Mutations in an antibody Fv against an Actinomycetes DNA-binding protein

The target is a DNA-binding protein from Actinomycetes: MPEQEVATEPVLYRVKDAMAVLRMSKTVIYELIRAGRLRTVKEGRTRFVPASAIAEYVALLEREAGGRK

The starting Fv, numbered sequentially along each chain, is: VH: QVQLQQSGPELVRPGVSVKISCKGSGYTFTDHDMHWVKQSHAESLEWIGVIDPSDGFINYNQKFKDKATMTVDISSSTAYLELARLTSEDSAIYYCARIDEPSIGLAYWGQGTLVTVSS VL: DIVMTQTPKFLLVSAGDKVTITCKASQSVFDNLTWYQQKPGQSPKLLIYYASRRQTGVPDRFTGSGYGTDFTFTISTVQAEDLAVYFCQQIQSDPWTFGGGTKVEIK

Co-folded model of the target and the binder:
Amino acid sequence: MPEQEVATEPVLYRVKDAMAVLRMSKTVIYELIRAGRLRTVKEGRTRFVPASAIAEYVALLEREAGGRK
Amino acid sequence: QVQLQQSGPELVRPGVSVKISCKGSGYTFTDHDMHWVKQSHAESLEWIGVIDPSDGFINYNQKFKDKATMTVDISSSTAYLELARLTSEDSAIYYCARIDEPSIGLAYWGQGTLVTVSS
Amino acid sequence: DIVMTQTPKFLLVSAGDKVTITCKASQSVFDNLTWYQQKPGQSPKLLIYYASRRQTGVPDRFTGSGYGTDFTFTISTVQAEDLAVYFCQQIQSDPWTFGGGTKVEIK
Repeated sequence: MPEQEVATEPVLYRVKDAMAVLRMSKTVIYELIRAGRLRTVKEGRTRFVPASAIAEYVALLEREAGGRK
Repeated sequence: QVQLQQSGPELVRPGVSVKISCKGSGYTFTDHDMHWVKQSHAESLEWIGVIDPSDGFINYNQKFKDKATMTVDISSSTAYLELARLTSEDSAIYYCARIDEPSIGLAYWGQGTLVTVSS
Repeated sequence: DIVMTQTPKFLLVSAGDKVTITCKASQSVFDNLTWYQQKPGQSPKLLIYYASRRQTGVPDRFTGSGYGTDFTFTISTVQAEDLAVYFCQQIQSDPWTFGGGTKVEIK
């Protein structure tokens, strides 16, 4: 096991950490989850936002921004 | 019917602390976040922060982090805002407010608590 | 912090006039933009959420539009009871921030 860990992005974010990564309020994140625009997973009682869900959400926004034009 | 009832006006001297209450009724207190907003004058609204009664999550506007302390008492369905070491700049109306979930905007507001810091 | 620049600061209008208020965000807030009305001596009242959706019970003379950084709030035919200060607010990111307000007075 290497003694030095590579500084990498987490693969799962707690909602409060996703707030910082996405630069979003808690209210917006929970509305996105409710509306099915941001995917989450639960382990036990804790809700997580996978890094892949963030990527999917960004791709969704890019498609919507393209459609505006 | 959702209601947010705040404590009455405060006239205080500089340097003391004040604790404002906001009692929520007509809904399950732990199901909704509570927000606090400062109004220094008719055209100045500032968000102080948010507290989640269900798990104690708090996020402060950094401007207020050393001034304001938000707490809740679940047994009385009451949120509190404590303001420390008051100065004249803290004179304002302070509101508690709650989101109406479909709108995600602040749909329910307390009546406001006037804090006046005398010189 | 996202700065919300709201214009104009003041409007003096006649009943029946169209009122237009704008807010510009210093960075994209998408459609996470709300509008409030505050009548003298009252708490703010939510009128518009998601930039363009009317809160229940709000008359249809109040409308909002915009996405990203540029937002517009309109009262199509202003009435005497619309005398108030109007605020925009972004809820995209913490801290939530308000525009500087627009005072609307009726002649």

Nothing here is measured; all structures and effects on binding are computed predictions.

The first mutant carries light Asn32Tyr in CDR-L1, where the asparagine rests against target Val28. With the tyrosine installed, the antibody is predicted to be a superior binder, and this mutant becomes the template. The partner is still target Val28, so the likely gain is that an aromatic ring covers a hydrophobic side chain better than a small polar amide does.

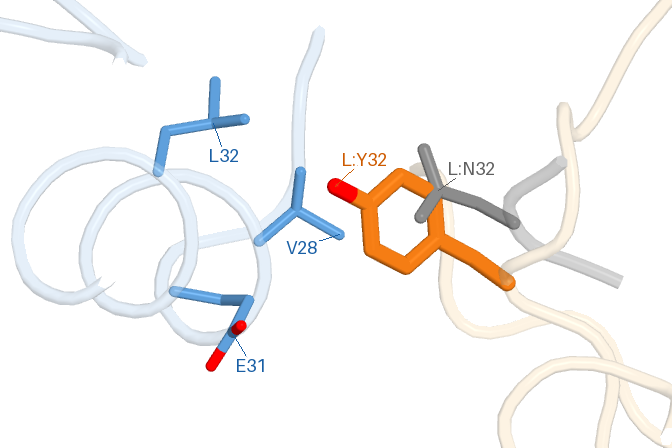
Light Asn32Tyr, with the old side chain in gray, the new one in orange, and target Val28, Glu31 and Leu32 in blue. Throughout, dashed lines are the polar contacts of just the one model drawn; a bond that most other predictions lack is treated as absent in the text.

The next mutant pairs heavy Pro102Glu in CDR-H3 with light Trp96Phe in CDR-L3. The proline has no stable contact with the target, while the tryptophan lies against target Ser25 and Thr27. What the pair produces is tighter predicted binding, and both mutations join the template. Heavy Glu102 finds no lasting partner, and light Phe96 keeps target Ser25 but leaves Thr27. The smaller ring may fit more comfortably, but neither mutation can be credited alone.

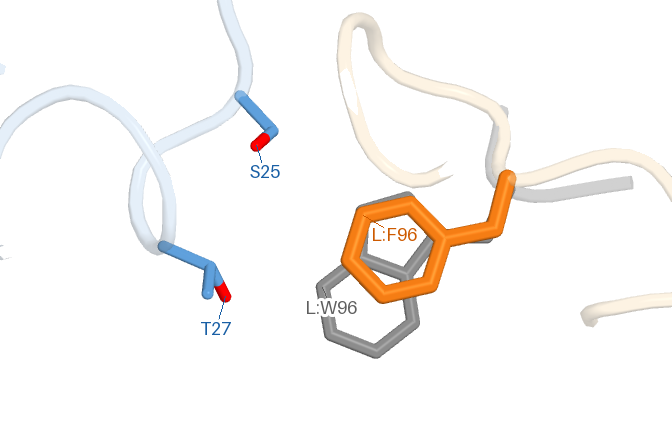
Light Trp96Phe beside target Ser25 and Thr27.

Light Gln92Lys changes a CDR-L3 residue that hydrogen-bonds to the backbone of target Arg23 and pairs, backbone to backbone, with target Ser25. When the lysine is introduced, the modelled complex is tighter, and the mutation is kept. Both bonds persist, and light Phe30 now reaches target Met24. The benefit may come from a small resettling of the light-chain loops that adds this hydrophobic contact.

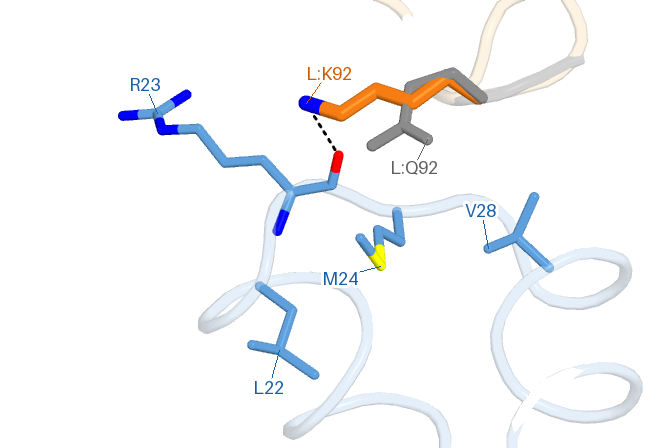
Light Gln92Lys with target Leu22, Arg23, Met24 and Val28.

Heavy Leu106Phe enlarges a CDR-H3 residue that makes no consistent contact with the target. If the antibody takes on this mutation, its engagement is expected to be roughly preserved, and the template stays as it is. The phenylalanine also remains out of contact. Light Tyr50 gains some packing against target Glu31, evidently too little to matter.

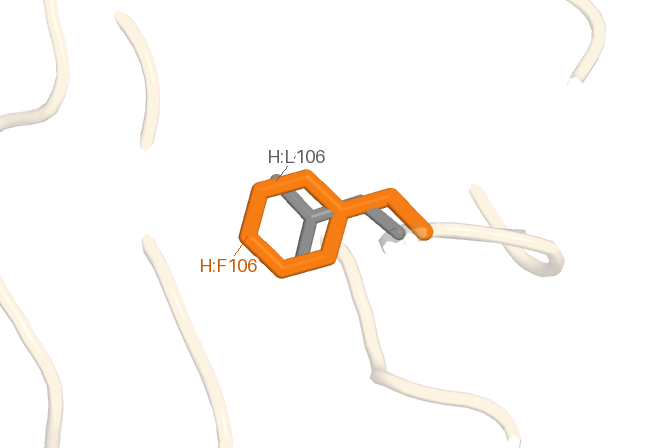
Heavy Leu106Phe, with no target residue near enough to draw.

Light Tyr32Leu and light Lys92Trp come together, replacing the ring on target Val28 and the residue bonded to the backbone of target Arg23 and Ser25. The computed verdict on the pair is greatly reduced binding, and both are dropped. The mutant cannot be placed reliably on the target, so there are no new contacts to read. Leucine may cover the valine poorly, or tryptophan may crowd the target backbone, and either or both could be responsible.

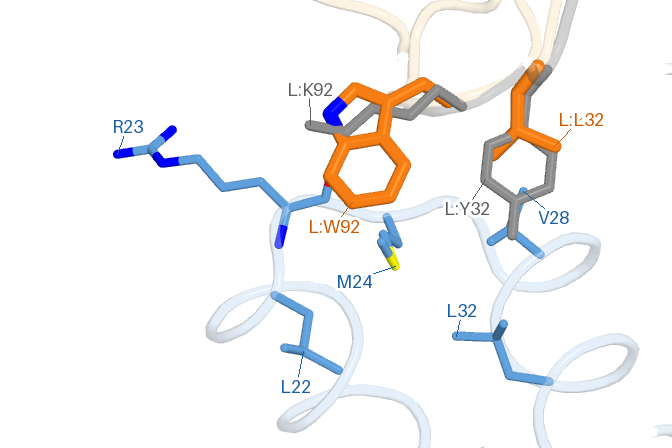
Light Lys92Trp and Tyr32Leu, overlaid on the template's pose, with target Leu22, Arg23, Met24, Val28 and Leu32.

Another mutant combines heavy Glu101Asp with heavy Leu106Phe, both in CDR-H3. The glutamate only grazes target Glu31, and the leucine has no regular partner. With both installed, the antibody is predicted to be a roughly equivalent binder, so neither is adopted. Heavy Asp101 still grazes target Glu31, and heavy Phe106 stays clear. Light Tyr50 gains packing on target Glu31 while heavy Ile104 loses target Thr27, small shifts that may offset each other.

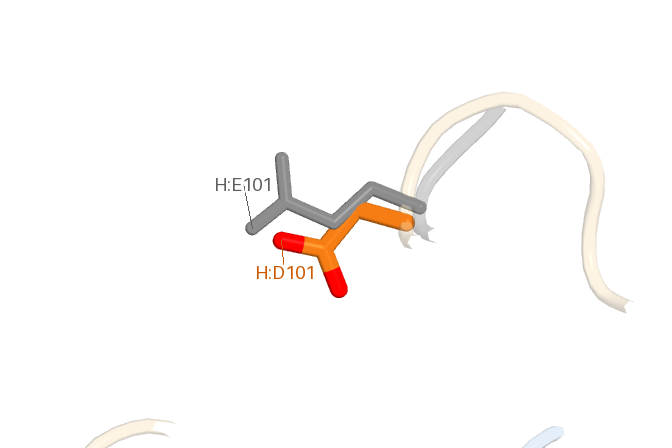
Heavy Glu101Asp, with no target residue within drawing range.

Light Ala51Gly removes a methyl group from a CDR-L2 position with no persistent target contact. What it produces in the prediction is essentially unaltered binding, and the template keeps alanine. The glycine gains no contact either, which suggests that the methyl matters little to the interface.

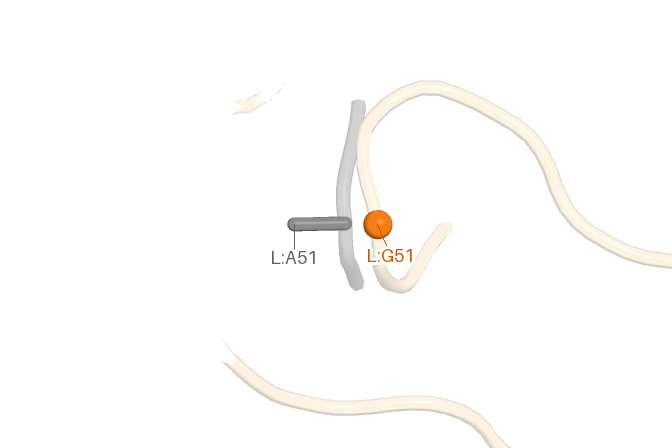
Light Ala51Gly, with no target residue close enough to show.

Heavy Glu101Asp returns alongside light Asp31Ser in CDR-L1. The heavy-chain glutamate brushes target Glu31, and the light-chain aspartate has no settled contact. When these are introduced, the modelled complex is about as tight as before, and the template is unchanged. Heavy Asp101 brushes target Glu31 and Arg34, and light Ser31 finds no partner. Heavy Ile104 comes off target Thr27, and light Tyr50 loses its hydrogen bond to target Glu31. The contacts do not explain why these losses cost so little.

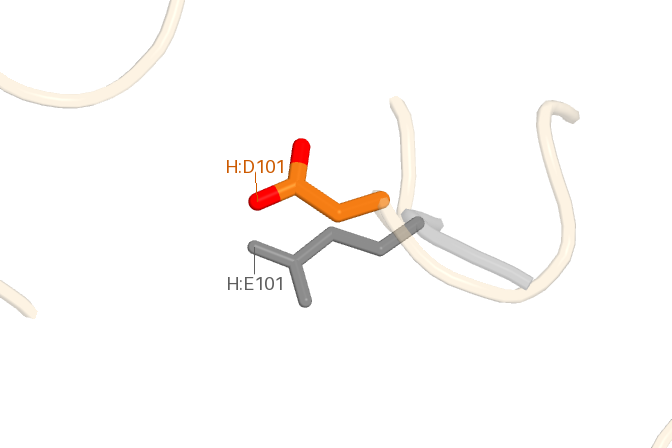
Heavy Glu101Asp in this double mutant, with no target residue near enough to appear.

Heavy Phe57Ser replaces a CDR-H2 ring that lies against target Lys16, Met19 and Lys26. If the antibody takes on the serine, its engagement is expected to be impaired, so the phenylalanine stays. Serine holds none of these contacts. The methionine and the hydrocarbon stems of the lysines probably form a greasy patch that a large ring can cover and a short polar side chain cannot.

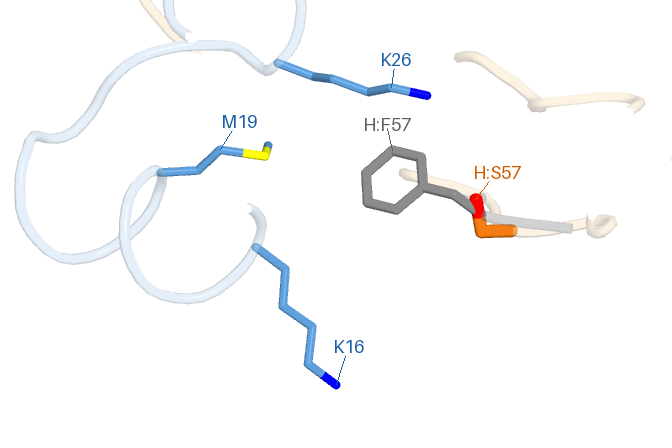
Heavy Phe57Ser with target Lys16, Met19 and Lys26.

Heavy Asp33Ser alters a CDR-H1 residue that forms a salt bridge with target Lys26. The verdict on this mutation is sharply reduced predicted binding, and it is not kept. No dependable binding arrangement emerges. In the template, heavy Asp33 and Asp52 both pair with that lysine, and the likely lesson is that heavy Asp52 cannot anchor it with only a neutral hydroxyl for help.

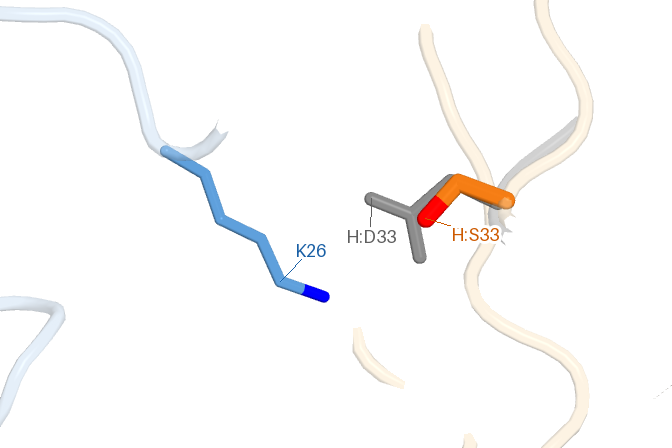
Heavy Asp33Ser, overlaid on the template's pose, with target Lys26.

Heavy Ile99Asn puts an amide in CDR-H3 where isoleucine sits against target Thr27. With the asparagine installed, the antibody is predicted to be a far inferior binder, and the template keeps isoleucine. The mutant's position on the target is too uncertain to assign contacts. Plausibly the threonine's methyl group needs a nonpolar neighbour, and an amide buried there would shed water without finding hydrogen-bond partners.

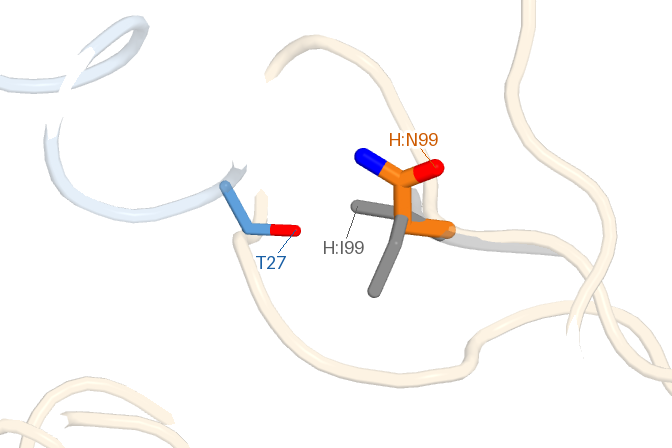
Heavy Ile99Asn beside target Thr27.

Light Asp94Gly removes a CDR-L3 side chain that leans on target Ser25. What this produces is much weaker computed binding, so the aspartate is retained. Again the complex has no trustworthy geometry. Glycine offers no side chain for packing and frees the backbone, which may unsettle the loop that bonds to the target around Ser25.

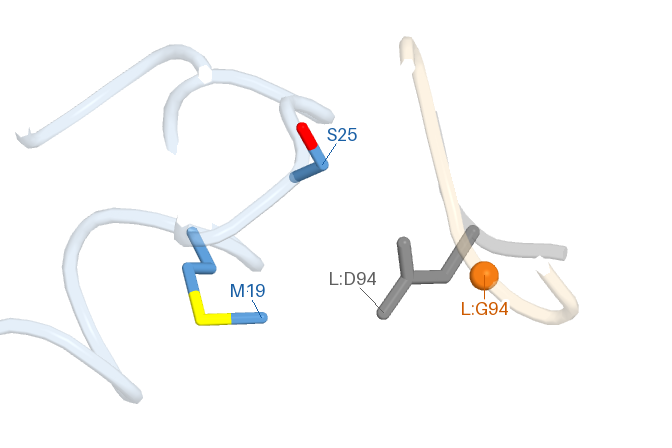
Light Asp94Gly with target Met19 and Ser25.

Light Tyr50Arg changes the CDR-L2 residue that hydrogen-bonds to target Glu31. When the arginine is introduced, the complex is predicted to be tighter, and this mutant becomes the template. The hydrogen bond gives way to a salt bridge with the same glutamate. Arginine can donate hydrogen bonds and also match the carboxylate's negative charge, which probably makes it a better partner than the neutral tyrosine.

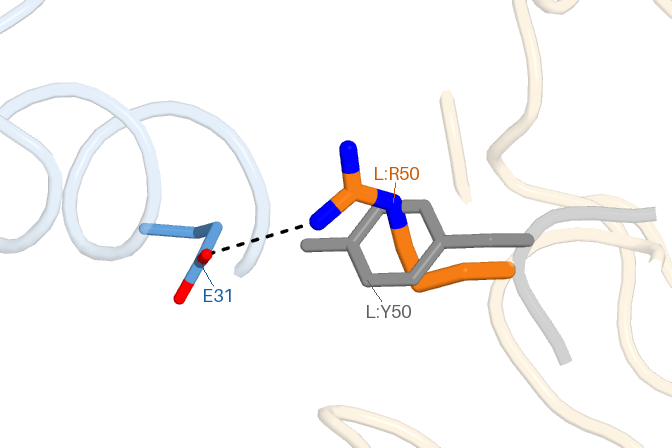
Light Tyr50Arg beside target Glu31.

Light Asp94Gly is now made in the template carrying light Arg50, where the aspartate still leans on target Ser25. If this antibody takes on the glycine, its engagement is expected to be severely impaired, and the mutation is again discarded. This time the contacts can be read. The glycine has no stable contact, light Ser93 loses a hydrogen bond to the backbone of target Arg23, and heavy Phe57 comes away from target Met19 and Lys26. Losses in both chains suggest that the aspartate helps seat the target across them.

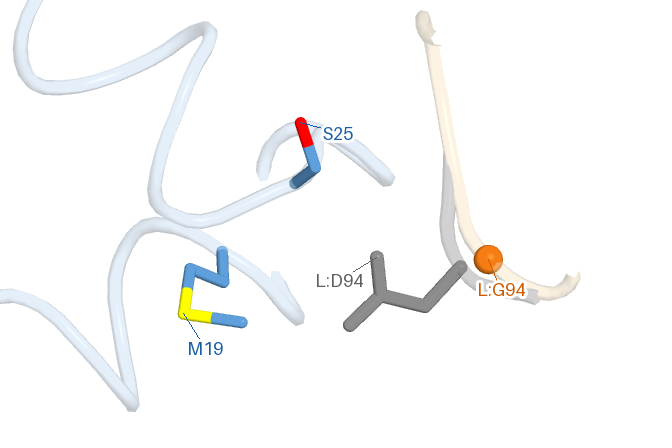
Light Asp94Gly in the updated template, with target Met19 and Ser25.

Light Asp94Glu keeps the charge next to target Ser25 and lengthens the side chain by one methylene. The modelled verdict is reduced binding, a milder loss than with glycine, and the aspartate stays. The glutamate only skims target Ser25. Light Ser93 again loses target Arg23, and heavy Phe57 loses target Met19 and Lys26. Charge alone is apparently not enough, and both replacements point to a need for aspartate's particular length and shape.

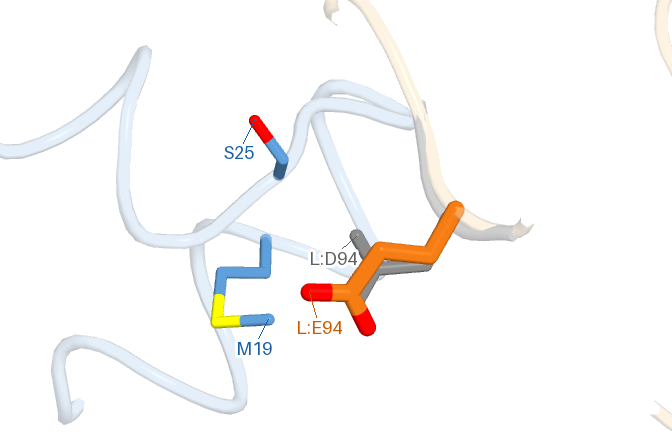
Light Asp94Glu with target Met19 and Ser25.

Light Ile91Leu moves a side-chain branch in a CDR-L3 residue whose backbone hydrogen-bonds to target Ser25. With the leucine installed, the antibody is predicted to be a much poorer binder, and isoleucine is retained. The backbone bond survives, but light Ser93 loses its bond to target Arg23 and light Asp94 leaves target Ser25. Isoleucine branches close to the backbone, and that shape may brace the loop so that its neighbours meet the target.

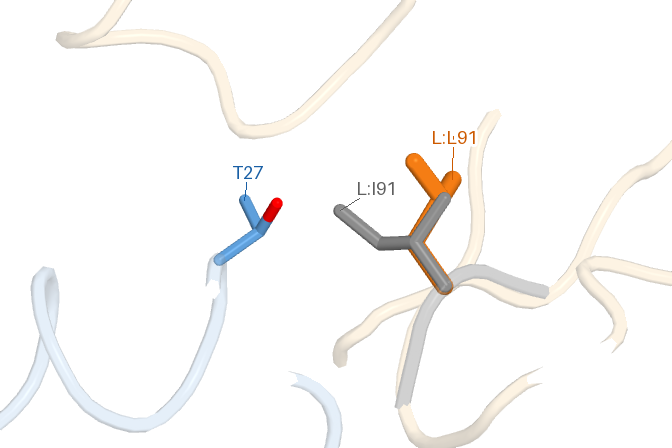
Light Ile91Leu near target Thr27.

The best design is the template carrying heavy Pro102Glu and light Asn32Tyr, Tyr50Arg, Gln92Lys and Trp96Phe. It is predicted to bind far better than the starting Fv, and its interface is modelled with confidence.

Its sequence is: VH: QVQLQQSGPELVRPGVSVKISCKGSGYTFTDHDMHWVKQSHAESLEWIGVIDPSDGFINYNQKFKDKATMTVDISSSTAYLELARLTSEDSAIYYCARIDEESIGLAYWGQGTLVTVSS VL: DIVMTQTPKFLLVSAGDKVTITCKASQSVFDYLTWYQQKPGQSPKLLIYRASRRQTGVPDRFTGSGYGTDFTFTISTVQAEDLAVYFCQQIKSDPFTFGGGTKVEIK

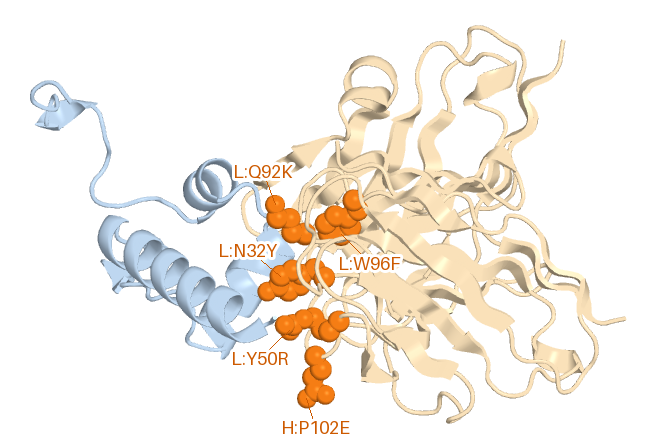
The whole final complex, with the target in pale blue, the antibody in pale orange and the side chains that differ from the start as orange spheres.

The predictions favor a binder that meets this target's charges with opposite ones: aspartates at heavy 33 and 52 for target Lys26, though only heavy 33 is tested, and arginine at light 50 for target Glu31. They also favor hydrophobic cover, with an aromatic ring at heavy 57 over target Lys16, Met19 and Lys26, isoleucine at heavy 99 on target Thr27, and tyrosine at light 32 on target Val28. Heavy Ile104 on target Thr27 and Glu31, light Phe30 on target Met24 and Leu61, and light Tyr67 on target Arg68 extend the interface, but none is varied.

Along target Arg23 to Ser25, the predictions favor a precisely shaped CDR-L3, with isoleucine at light 91, lysine at light 92 and aspartate at light 94. Light Phe96 is supported only together with heavy Glu102. The mutations tried at heavy 101 and 106 and at light 31 and 51 make little predicted difference. The changes to avoid are removing the charge at heavy 33, putting small polar residues at heavy 57 or 99, combining light Leu32 with light Trp92, and reshaping light 91 or 94, where even conservative swaps weaken predicted binding.